A nanobody against the toxin CcdB

A tryptophan on a surface loop is the most distinctive residue of this site on CcdB, a toxin from Alphaproteobacteria. The binder is a nanobody, and every substitution is made in it. Nothing here is measured: all structures and effects on binding are computed predictions.

Target: MAQFDVYAPANGTALVVDIQSDVLDGLATRAVIPLVPLQAAPKPIIRLNPMMDVNGIAHSLMTDWMSAVPKSVLGQPVTNLAAHRDSIVSAVDMLVTGI

Starting nanobody: QVQLVESGGGLVQPGGSLRLSCAASGSETISLPRGWYRQAPGKQRELVAHITANGITYYADSVKGRFTISRDNAKNTVYLQMNSLKPEDTAVYYCNEFILKYYEDEDPDFDIENSWGQGTQVTVSS

Numbering runs sequentially along each chain, not by an antibody scheme. The starting nanobody is the first running best.

1. Q: In CDR3, E104 rests on target P70, and F110 sits among target Y7, A8, P9, V16, V73 and L74. Is the E104Y/F110H variant a predicted improvement over the running best? A: No, it is a large step backward, with no reliable pose. Polar histidine probably suits that greasy pocket poorly, though either substitution could be responsible.

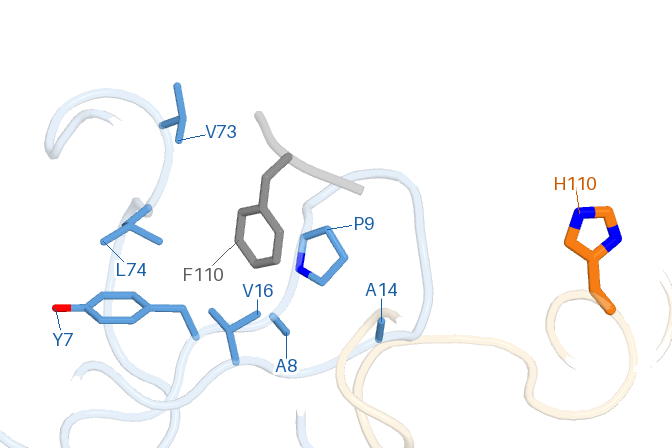
F110H on the earlier pose near target Y7, V16 and L74, with the old side chain gray, the new one orange and target residues blue. Dashes in these pictures mark polar contacts in a single prediction; the description keeps to bonds found in a majority of the models.

2. Q: In CDR3, E104 contacts target P70 and D111 grazes target G12. In which direction does E104W/D111L push predicted binding? A: Sharply downward, and the model finds no convincing pose. Trading two charges for hydrophobic side chains may disturb the loop, but these modest contacts do not explain the loss.

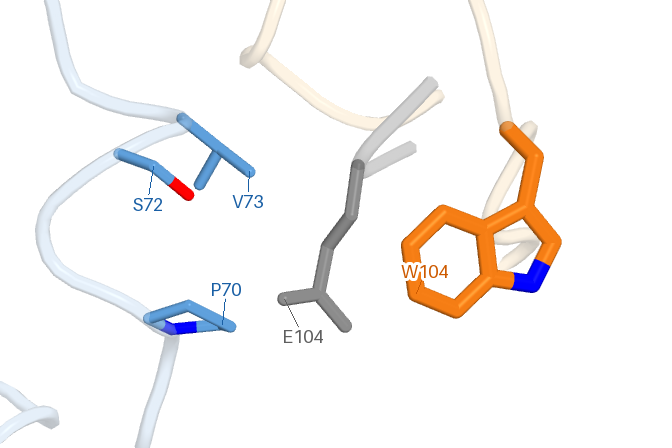
E104W laid onto the earlier pose, beside target P70, S72 and V73.

3. Q: Y58 in CDR2 leans on target I45, while Y103 in CDR3 just brushes target V73. Does Y58F/Y103G leave predicted affinity intact? A: No, it drops steeply, and the pose becomes uncertain. Glycine could loosen CDR3, although this pair alone cannot assign the blame.

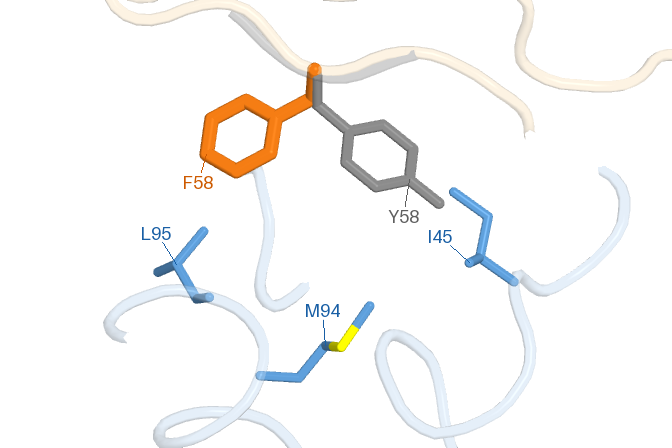
Y58F laid onto the earlier pose, near target I45, M94 and L95.

4. Q: F110 occupies the pocket lined by target Y7, V16 and L74. Is F110V alone a predicted improvement? A: No, it is far worse, with no dependable pose. Valine is hydrophobic but short, which suggests that the pocket needs filling by something as large as the ring.

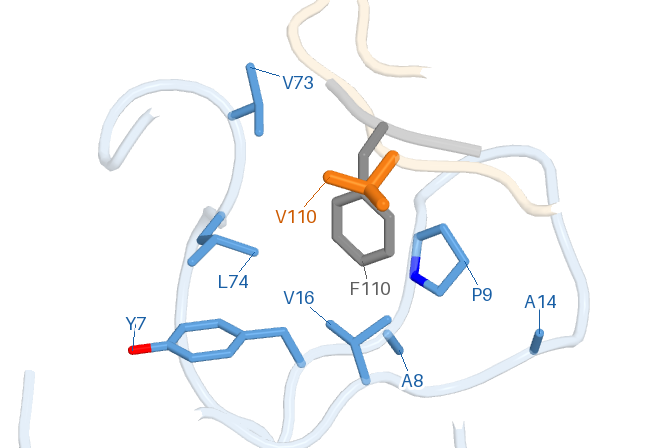
F110V among target Y7, P9, V16, V73 and L74.

5. Q: Y58 packs against target I45. In which direction does Y58F by itself push predicted binding? A: Nowhere; it stays about level. F58 keeps I45 and adds target L48 and M94, while binder H50 hydrogen-bonds to the backbone of target D64. The hydroxyl seems dispensable, which implicates Y103G, alone or in combination, in design 3.

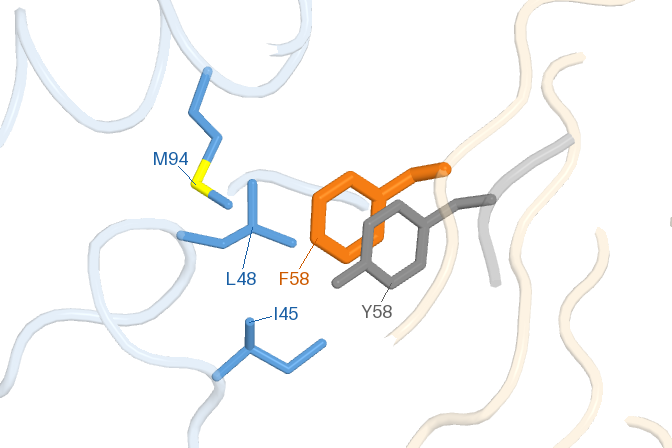
Y58F with target I45, L48 and M94.

6. Q: In CDR3, L100 touches target S67 and V69, and Y102 covers target V69, P70 and V73. Does L100F/Y102I leave predicted affinity intact? A: Yes, it is essentially unchanged. F100 also reaches target V16, V32 and P34, and I102 keeps the tyrosine's partners. This patch appears to accept different hydrophobic shapes. The running best is still the starting nanobody.

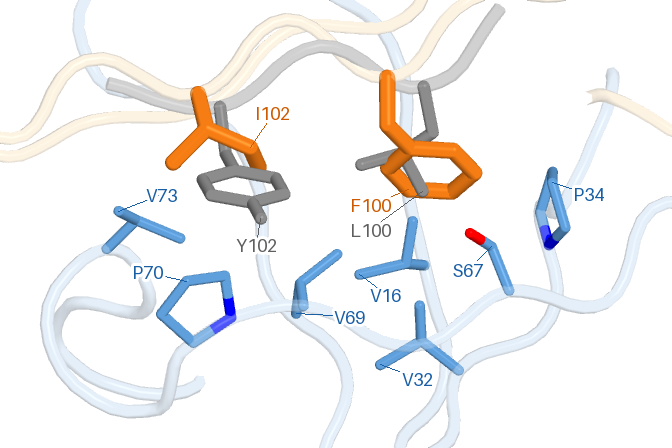
L100F and Y102I against target V16, P34, V69, P70 and V73.

7. Q: P33 in CDR1 has no steady contact with the target. Is P33Q a predicted improvement? A: Yes, and it becomes the running best. Q33 packs against target W65 and hydrogen-bonds to it. The pose shifts: binder L32 meets W65 and binder T52 meets target D64, while framework Y37, Q44 and R45 release target P42 and K43. Glutamine offers a reach and polarity that proline lacks, which may favor this new seating.

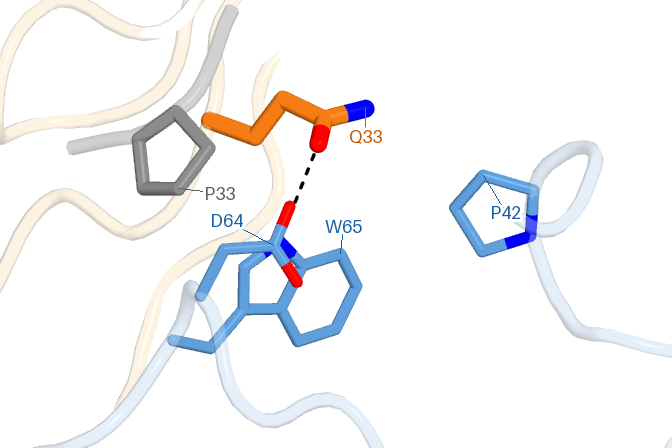
P33Q near target P42, D64 and W65, with the old binder laid onto the new pose.

8. Q: L32 in CDR1 now rests on target W65, and D111 lightly touches target P9, N11 and G12. In which direction does L32W/D111S push predicted binding? A: Far downward. W32 spreads across target P34, W65 and S67, while S111 only grazes P9. The indole may crowd the interface, or the aspartate may be missed.

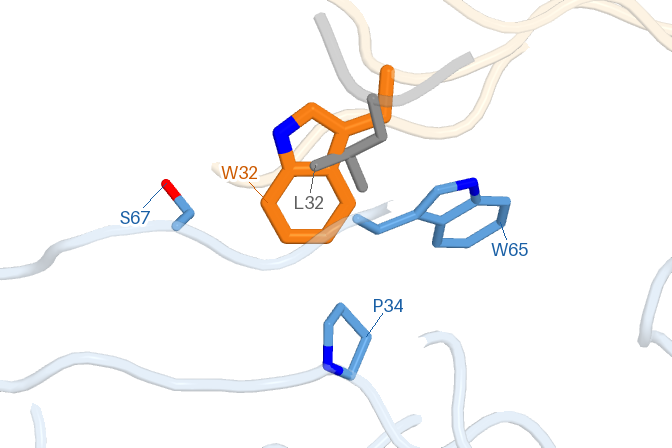
L32W against target P34, W65 and S67.

9. Q: F98 in CDR3 lies against target W65. Does F98I leave predicted affinity intact? A: Yes, it holds about steady, and the running best stands. I98 still touches W65, and binder H50 picks up target P42. Hydrophobic contact seems sufficient here, with or without a ring.

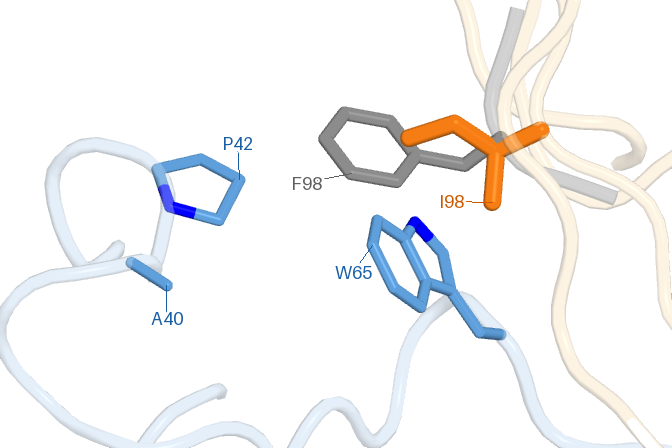
F98I near target A40, P42 and W65.

10. Q: L32 contacts target W65. Is L32Y a predicted improvement? A: No, it is a step backward. Y32 touches target P34, W65 and S67 and hydrogen-bonds to S67, but binder T52 loses target D64. As with tryptophan, a large ring may gain local contacts at the expense of the surrounding fit.

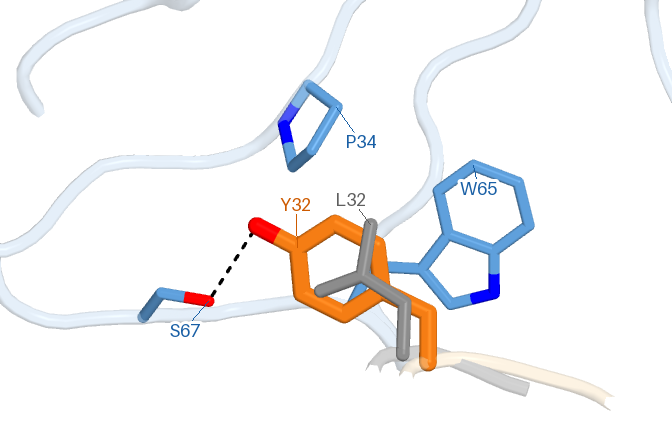
L32Y against target P34, W65 and S67.

11. Q: In which direction does L32G, removing that same side chain from target W65, push predicted binding? A: Nowhere much, so leucine stays. G32 makes no lasting contact and the pose shifts: binder Q33 and T52 leave target W65 and D64, while the framework regains target P42 and K43. The restored contacts may offset the lost ones, and position 32 seems to tolerate too little bulk better than too much.

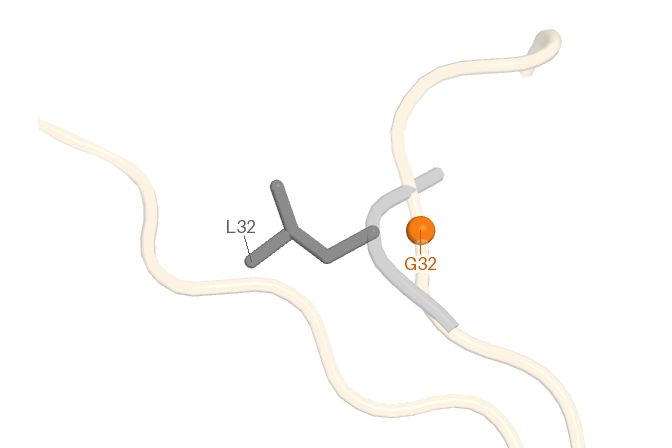
L32G, with the old binder laid onto the new pose and no target residue close enough to draw.

12. Q: T52 in CDR2 touches target D64, and Y102 spans target V69, P70 and V73. Does T52S/Y102L leave predicted affinity intact? A: No, it actually increases, and both substitutions join the running best. S52 keeps D64, L102 keeps only V69, and binder E104 comes away from P70. Smaller side chains may let the loops settle, but the contacts neither explain the gain nor say which substitution earns it.

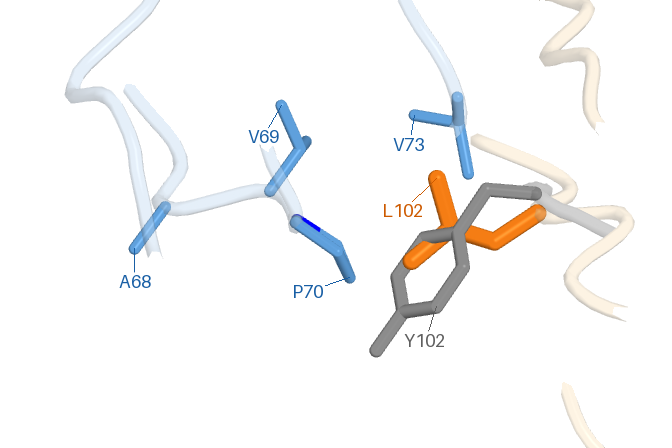
Y102L beside target A68, V69, P70 and V73.

13. Q: L102 touches target V69, and F110 fills its pocket between target Y7 and L74. Is L102F/F110L a predicted improvement? A: No, it is a large step backward. F102 reaches target V69, P70 and V73, but L110 retains only target V16 and V73. Given the valine result in design 4, an underfilled pocket is the likelier cause.

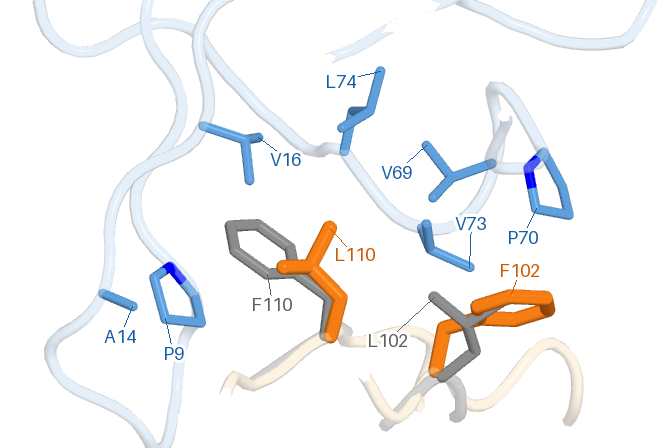
F110L and L102F near target V16, V69, P70, V73 and L74.

14. Q: A53 in CDR2 makes no steady contact, while D109 in CDR3 touches target A10 and hydrogen-bonds to its backbone. In which direction does A53K/D109G push predicted binding? A: Upward, and the pair is carried into the running best. K53 lies along target W65 and hydrogen-bonds to target S67 and the M66 backbone. G109 merely brushes target V73, but binder Y103 now touches A10 and binder F110 forms a backbone hydrogen bond with it. Lysine's reach and glycine's flexibility could both contribute.

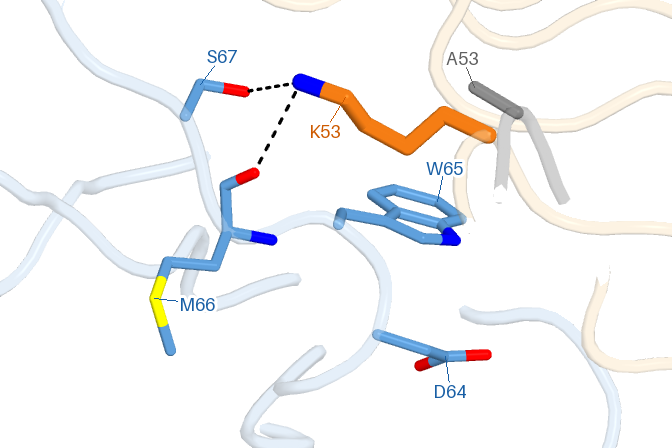
A53K with target D64, W65, M66 and S67.

15. Q: I30 in CDR1 skims target S67, and E104 skims target P70 and V73. Does I30L/E104D leave predicted affinity intact? A: Yes, it is about the same, and neither is kept. L30 still skims S67, D104 has no steady contact, and binder L102 loses target V69 and V73. These conservative changes probably sit too near the rim to matter much.

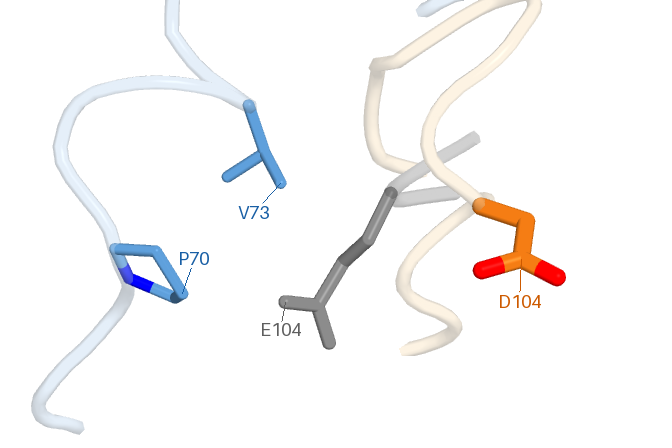
E104D near target P70 and V73.

16. Q: N54 in CDR2 hydrogen-bonds to the backbone of target D64, and G109 grazes target V73. Is N54R/G109S a predicted improvement? A: No, it is on par and is not adopted. R54 packs against target D64 and L95, and S109 lightly touches target A10 and V73. Binder S52 gains a hydrogen bond to D64, while binder Y103 loses A10. Gains and losses may cancel.

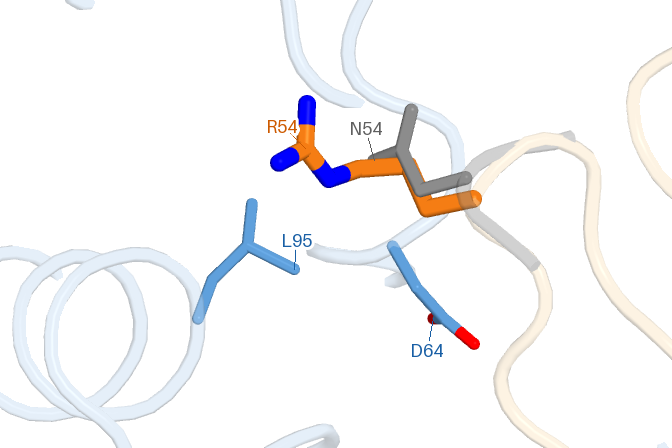
R54, from N54R, beside target D64 and L95.

The overall best is design 14, carrying P33Q, T52S, A53K, Y102L and D109G. It is predicted to bind far better than the start, with a confidently modelled interface.

Final nanobody: QVQLVESGGGLVQPGGSLRLSCAASGSETISLQRGWYRQAPGKQRELVAHISKNGITYYADSVKGRFTISRDNAKNTVYLQMNSLKPEDTAVYYCNEFILKLYEDEDPGFDIENSWGQGTQVTVSS

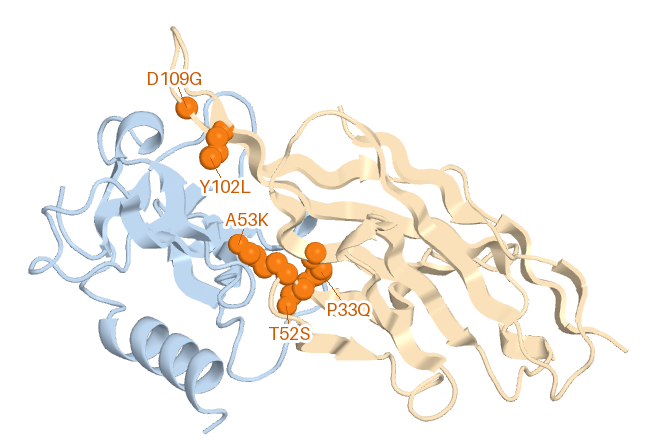
The final complex, with the target pale blue, the binder pale orange and side chains that differ from the start as orange spheres.

The predictions favor two anchors. One is phenylalanine at binder position 110, filling the pocket of target Y7, P9, V16 and L74, with binder D111 hydrogen-bonding to the neighboring target A10–G12 loop. The other surrounds target W65: long, polar-tipped side chains at binder 33 and 53 pack and hydrogen-bond there, supported by a hydrophobic residue at 98 and small polar residues at 52 and 54 facing target D64. Leucine at binder 102 suits the patch around target V69. The predictions disfavor shrinking F110 or placing large aromatics at binder 32. Glycine at 103 and aromatics at 104 are also suspect, though they appear only in paired substitutions.